# Substitutions in a minibinder against a Bradyrhizobium PRC-barrel protein

Target, a PRC-barrel domain-containing protein from Bradyrhizobium: MMVKATTGPHQLIASDHVVGMAVRRPNGAVLGHIEWLMIDKASGKVLNAVLSVGGFLGSRTNLIPLPWGRLRYNPKHDSYELDIEDDELRRAPSFRADEDFDWSDRTQEAALHRFHGVAPYWEGA

Starting binder, 63 residues: SAGILVIRAFPLNEAERAGDEAALERRIRDLRERHAKQFKVPVDNVTAFRRGDRILVNIDLPA

Backbone model:
């Protein structure tokens, strides 16, 4: 049986294919791309994506960590969608490519999840 | 918790696509060192390798 990405009983995509994929607004406008994924090793779940947004927030790469639940795959464009308003995007926790984000600090990550309205993954068992 | 796996990918530059092995080796070393610094892990926690027309980088963040 030959299974296409959009027609089989499973809708599977390799994680290294996801990295670099476009992220669009629901209206189709390109917002940026997925810069990297963060995968929980125990469960195998993708917990966060880090989105690269250019031009909108300045001349340097602006990296926006997102809980995975904010992204929806669109097979028509082979891309992800993010429904976020401009003001929300400007307020989102972000860092520049040359900044350190302390990924071991649960306080910073919890603030990210609270901003996006997604339950922290370490609480969800 | 077993920790987090971070996955990144970078396109090859022109010299690397043209088969300049020394350029690729330097790029892999630089990517490993940069990501080890960025994520505050030993360089041994970072692997980088060519896959097709991209360099894949995996960063192992312990629990």
């Amino acid at each position: 049986m030959m299974v296409k990405a959009t027609t089989g009983p499973h809708q599977l995509i390799a994680s290294d294919h996801v990295v670099g994929m476009a992220v669009r607004r629901p209206n189709g406008a390109v917002l940026g791309h997925i810069e990297w994924l963060m995968i929980d090793k125990a469960s195998g779940k993708v917990l966060n994506a880090v989105l690269s947004v250019g031009g909108f927030l300045g001349s340097r790469t602006n990296l926006i960590p997102l809980p995975w639940g904010r992204l929806r795959y669109n097979p028509k464009h082979d891309s992800y969608e993010l429904d976020i308003e401009d003001d929300e995007l400007r307020r989102a926790p972000s860092f520049r490519a040359d900044e350190d984000f302390d990924w071991s600090d649960r306080t910073q990550e919890a603030a990210l999840h609270r901003f996006h309205g997604v339950a922290p993954y370490w609480e969800g068992a | 918790s077993a920790g987090i796996l971070v996955i990144r990918a970078f396109p090859l530059n022109e010299a690397e696509r043209a088969g300049d092995e020394a350029a690729l080796e330097r790029r892999i070393r630089d990517l490993r060192e940069r990501h080890a610094k960025q994520f505050k892990v030993p360089v041994d926690n970072v692997t980088a390798f060519r896959r097709g027309d991209r360099i894949l980088v995996n960063i192992d963040l312990p629990a």

The site centres on the target strand from Glu35 to Asp40 and the following loop at Lys41. Binder strand 1 pairs with this stretch through backbone hydrogen bonds. Binder helix 2 meets target Trp36 and Trp103, while strands 2 and 3 reach target Asp16. All structures and binding outcomes here are computed predictions, not measurements.

## Strand 1 and the surrounding contacts

The first candidate changes Arg8 to Tyr and Leu61 to Asp. Arg8 forms a salt bridge with target Glu35 and lies against Trp36, while Leu61 grazes target Met38, Lys41 and Trp103. Computed binding goes down sharply from the starting design, and no reliable pose emerges. Losing the charge pair or placing a carboxylate near nonpolar groups could be responsible.

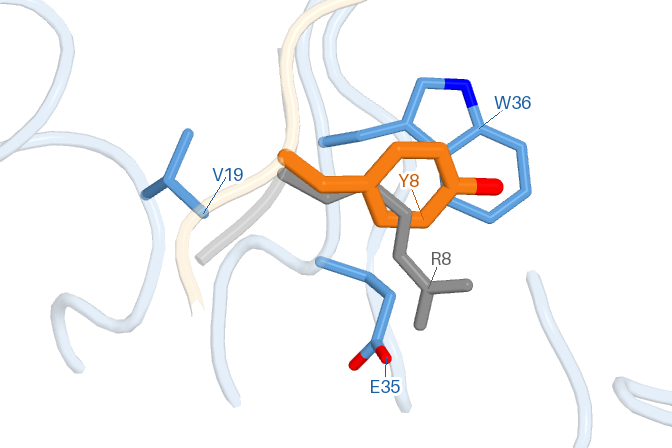
Arg8 to Tyr near target Glu35 and Trp36, with the old side chain gray, the new one orange and target residues blue. Only one of the repeated predictions is pictured each time, with dashes for its possible hydrogen bonds; a bond that most other predictions lack is treated as absent in the text.

The next candidate pairs Ala2 to Trp with Phe39 to Ile. Ala2 touches target Lys41 and Ala42, and Phe39 rests on target Trp36 and Trp103. The pair is predicted to weaken binding greatly, leaving the pose uncertain. Crowding at the loop and loss of aromatic packing are both plausible causes.

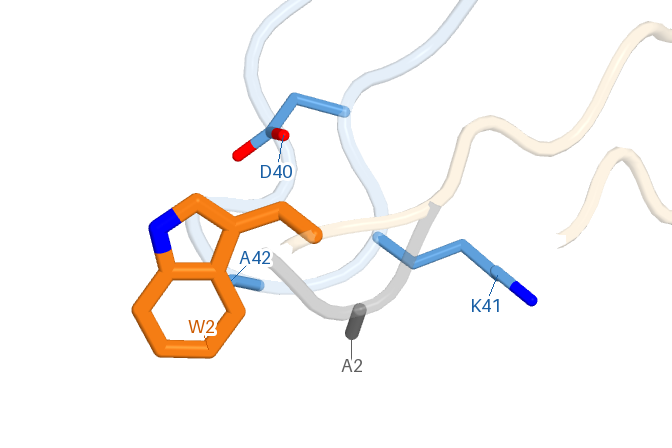
Ala2 to Trp, overlaid on the earlier pose beside target Lys41 and Ala42.

Gln38 to Met comes with Asp60 to Pro. Gln38 brushes target Trp36, and Asp60 forms a salt bridge with target Lys41. Computed binding goes down. Met38 holds no stable contact and Pro60 only skims Lys41, although binder Leu61 gains a hydrogen bond to that lysine. The lost charge pair and proline's backbone restraint may both contribute.

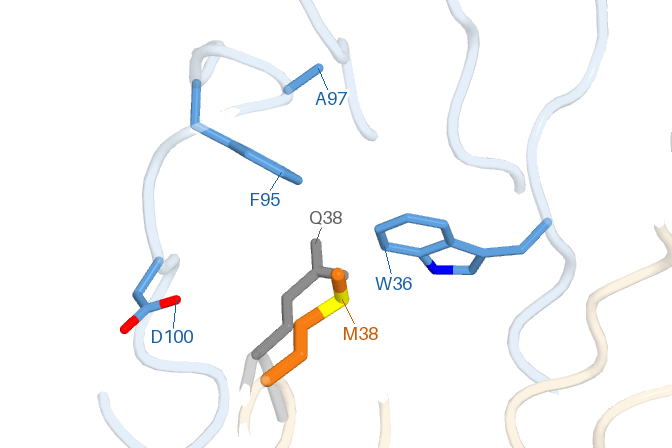
Gln38 to Met near target Trp36, Ala97 and Asp100.

Leu61 to Phe enlarges the side chain that lightly touches target Met38, Lys41 and Trp103. This is predicted to weaken binding. The ring settles against Trp103, but binder Ala2 loses its packing on target Lys41 and Ala42, suggesting that the added bulk disturbs the neighbouring loop.

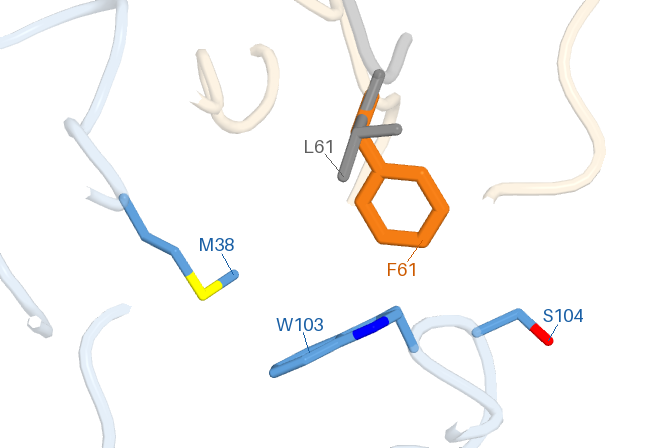
Leu61 to Phe near target Met38 and Trp103.

Arg8 to Tyr returns with Phe39 to Tyr, altering the partners of target Glu35, Trp36 and Trp103. Computed binding falls steeply, with no dependable pose. Tyrosine cannot replace arginine's charge, and a hydroxyl may fit poorly beside the tryptophans, but the effects are not separated.

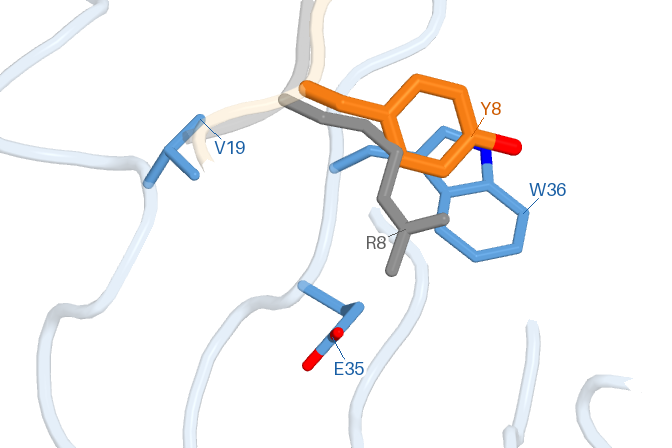
Arg8 to Tyr beside target Val19, Glu35 and Trp36.

Phe39 to Tyr is next combined with Ile7 to Val. Ile7 pairs its backbone with target Leu37 and leans on Ile39. A large weakening of binding is predicted, and the pose is again unresolved. Either the shorter strand residue or the more polar ring could be the cause.

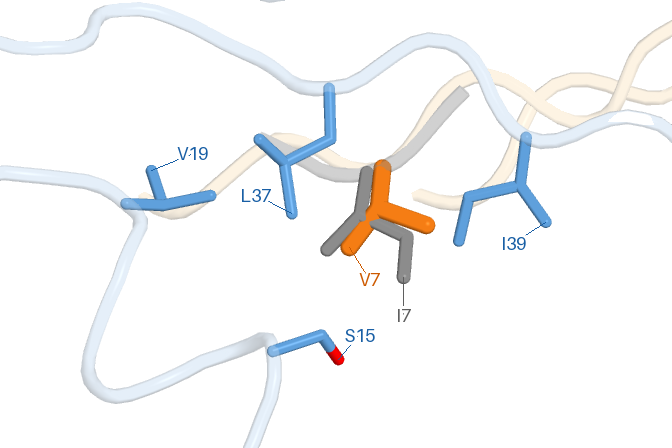
Ile7 to Val near target Ser15, Leu37 and Ile39.

Ile4 to Val trims a side chain that touches target Met38, Ile39 and Asp40. Computed binding is essentially unchanged. Val4 retains only the Met38 contact, so the others appear dispensable.

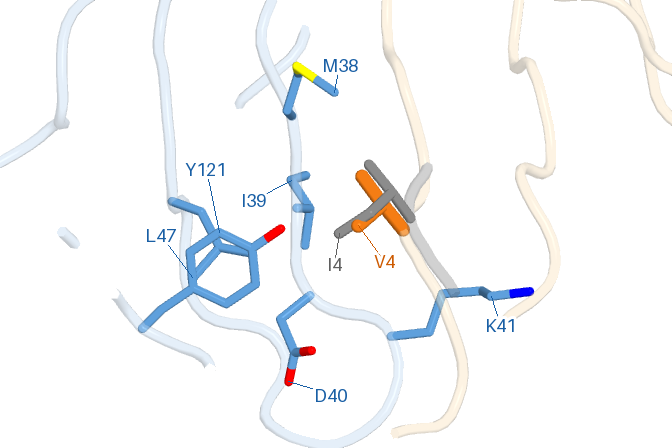
Ile4 to Val beside target Met38, Ile39 and Asp40.

Ile7 to Val, at the contact with target Leu37 and Ile39, now accompanies Arg54 to Met. Arg54 hydrogen-bonds to the backbone of target Asp16 and Val19. Predicted binding holds about level. Val7 keeps the strand pairing and touches target Ser15, while Met54 only grazes Asp16. Binder Ala9 gains contact with Asp16, and Arg51 loses its salt bridge to it. Valine is tolerated here, which casts suspicion on Phe39 to Tyr in the earlier pairing.

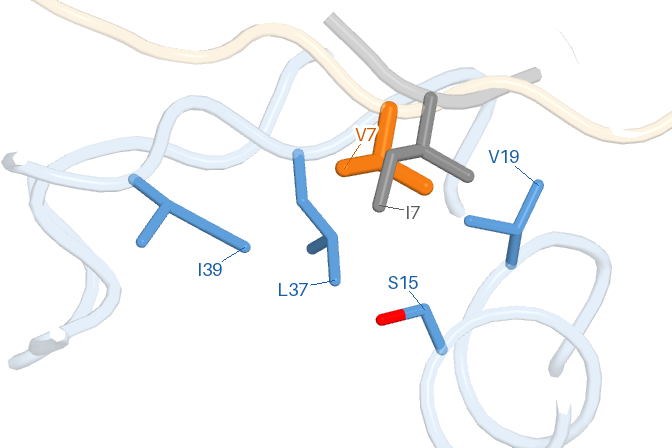
Ile7 to Val among target Ser15, Val19, Leu37 and Ile39.

Another candidate changes Val6 to Lys and Phe39 to Leu. Val6 sits against target Trp36 and Met38, and Phe39 shares the Trp36 contact. Computed binding drops heavily, and no pose can be trusted. A charge probably suits this nonpolar patch poorly, and leucine lacks a flat ring, though neither substitution is tested alone. The starting design remains the running best.

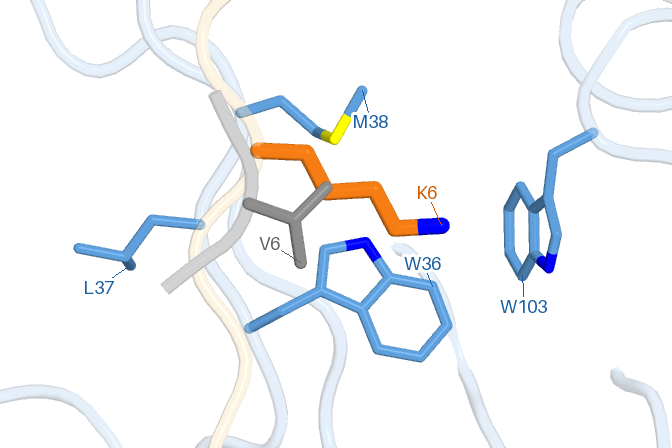
Val6 to Lys near target Trp36, Met38 and Trp103.

## The helices and the Asp16 side

Glu16 to Val in helix 1 is paired with Glu33 to Gln in helix 2. Neither glutamate has a persistent target contact. The pair is predicted to strengthen binding and becomes the running best. The new residues also stay off the target, so contacts do not explain the gain. Removing negative charge might help near an acidic site.

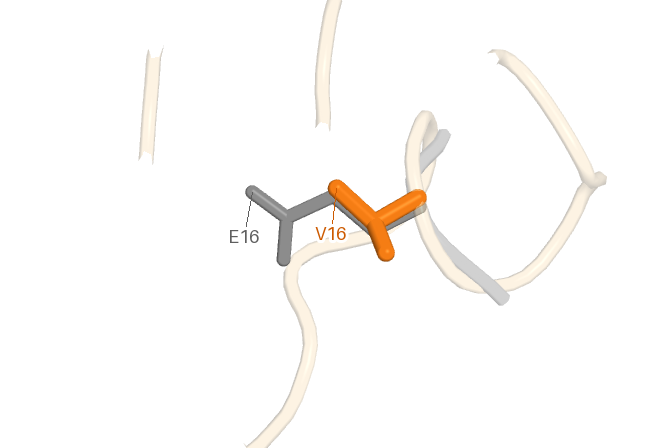
Glu16 to Val, with the old binder overlaid on the new pose and no target residue close enough to draw.

On this background, Arg51 to Tyr replaces a salt-bridge partner of target Asp16. Computed binding goes down. Tyr51 rests on Asp16 without balancing its charge. Binder Lys40 gains a salt bridge to target Asp100, while Ala2 loses its packing on target Lys41. The missing positive charge may matter, although the bridge also disappears at no net cost in the candidate carrying Arg54 to Met.

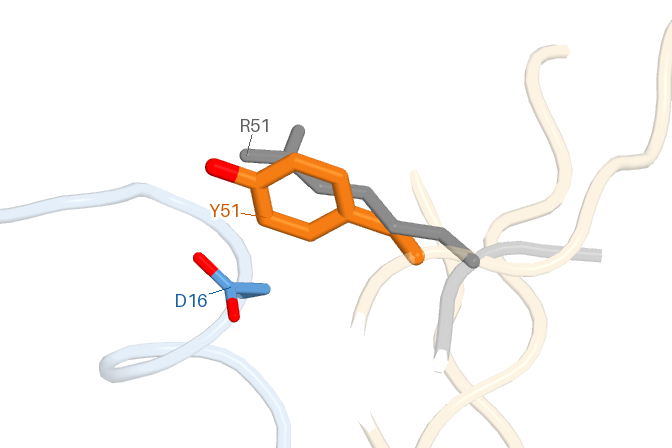
Arg51 to Tyr beside target Asp16.

Leu56 to Trp enlarges a strand 3 residue lying against target Asp16. Computed binding goes up, and the substitution joins the running best. Trp56 covers both Asp16 and target Val19, while binder Ala9 loses its Val19 contact. The broad indole ring probably covers this surface more fully than the smaller side chains do.

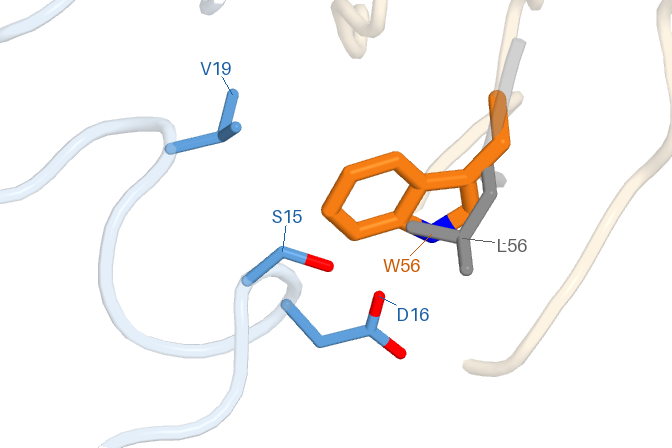
Leu56 to Trp near target Ser15, Asp16 and Val19.

## The loop after strand 1 and the helices

Asn13 to Thr alters a loop residue with no lasting target contact. Predicted binding stays about the same, and the substitution is not kept. Thr13 likewise makes no stable contact, consistent with a neutral exchange of small polar residues.

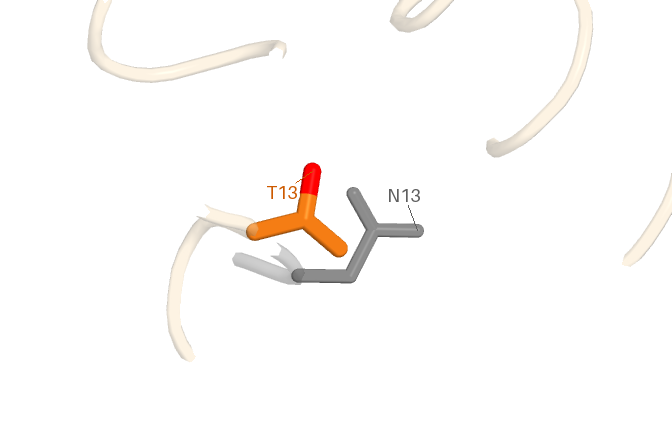
Asn13 to Thr, with no target residue close enough to draw.

Leu12 to Phe in the same loop comes with His35 to Asn in helix 2. Neither original residue consistently touches the target. Together they are predicted to strengthen binding, and both are carried forward. The new side chains remain off the interface. Elsewhere, binder Lys40 gains contact with target Asp100, while Ile4 loses packing on target Asp40 and Arg8 on target Glu35. An indirect adjustment of the fold is possible, but neither substitution can be credited alone.

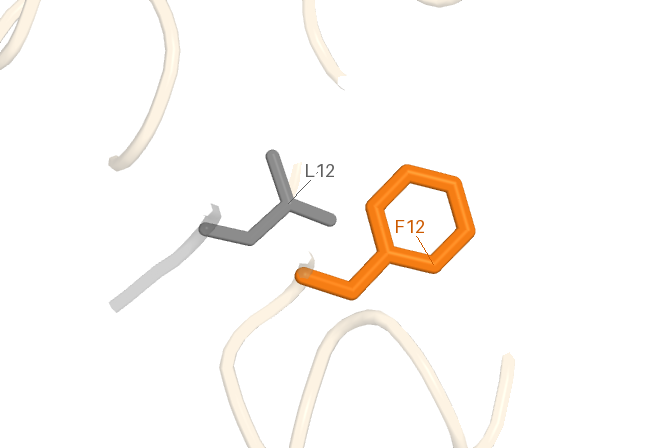
Leu12 to Phe, with no target residue in drawing range.

Glu14 to Pro and Arg27 to Gln alter helices 1 and 2 at positions without stable target contacts. Computed binding hardly moves, and the running best stands. Neither replacement engages the target, which may explain the tolerance.

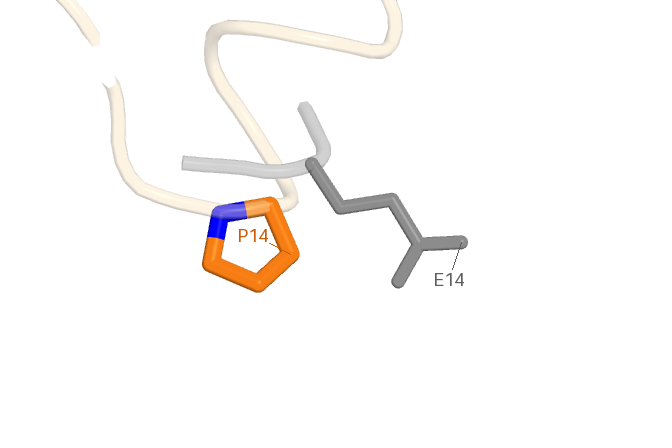
Glu14 to Pro, with no target residue near enough to show.

Asn13 to Thr is tried again with Ile28 to Lys in helix 2, both at positions lacking regular target contact. No appreciable change in binding is predicted, and neither is kept. The replacements also make no lasting contact, so the added charge seems to matter little to the interface.

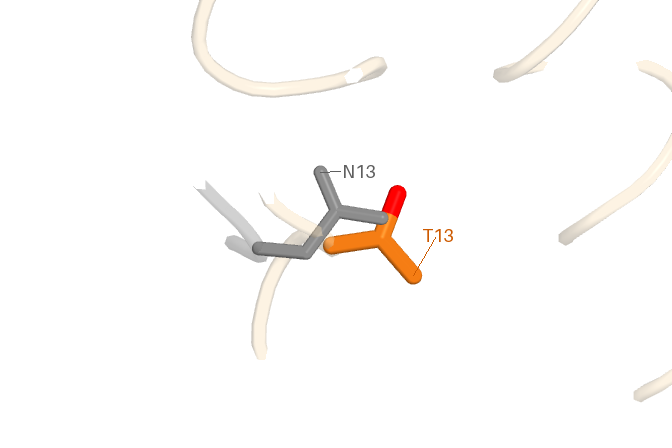
Asn13 to Thr, with no neighbouring target residue to draw.

## The resulting interface

The best design overall carries Leu12 to Phe, Glu16 to Val, Glu33 to Gln, His35 to Asn and Leu56 to Trp. Its predicted binding is far stronger than that of the starting design, and its interface is modelled with confidence.

Final binder: SAGILVIRAFPFNEAVRAGDEAALERRIRDLRQRNAKQFKVPVDNVTAFRRGDRIWVNIDLPA

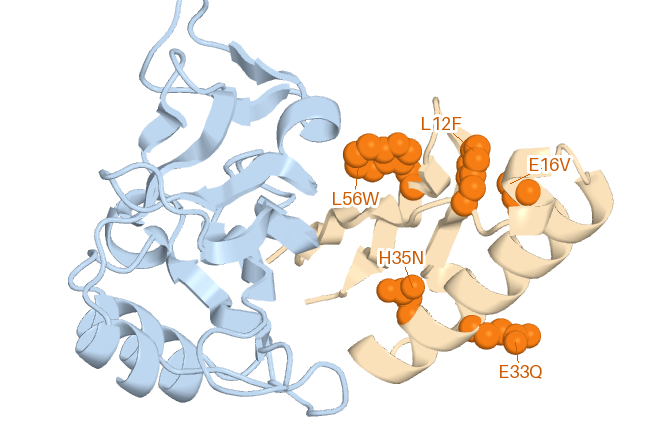
The final complex, with the target pale blue, the binder pale orange and side chains that differ from the start as orange spheres.

The predictions favor a binder whose residues 3, 5 and 7 pair their backbones with target Lys41, Ile39 and Leu37. Nonpolar side chains at positions 4 to 7 line this strand, with valine tolerated at 4 and, in one combination, at 7. Phe39 and Val6 cover target Trp36. Every candidate replacing Phe39 has much weaker computed binding, although each carries a second substitution.

Around this core, the favored design matches charges: binder Arg8 with target Glu35, Arg51 with Asp16, Lys40 with Asp100, and Asp60 with Lys41. A large aromatic residue at 56, covering target Asp16 and Val19, is the one predicted gain traced to a single substitution. Positions away from the interface also merit testing.

The predictions argue against phenylalanine at 61 and tyrosine at 51. With less certainty, because the evidence comes from paired substitutions, they also disfavor bulk at 2, charge at 6 or 61, proline at 60, and the loss of Arg8 or Phe39.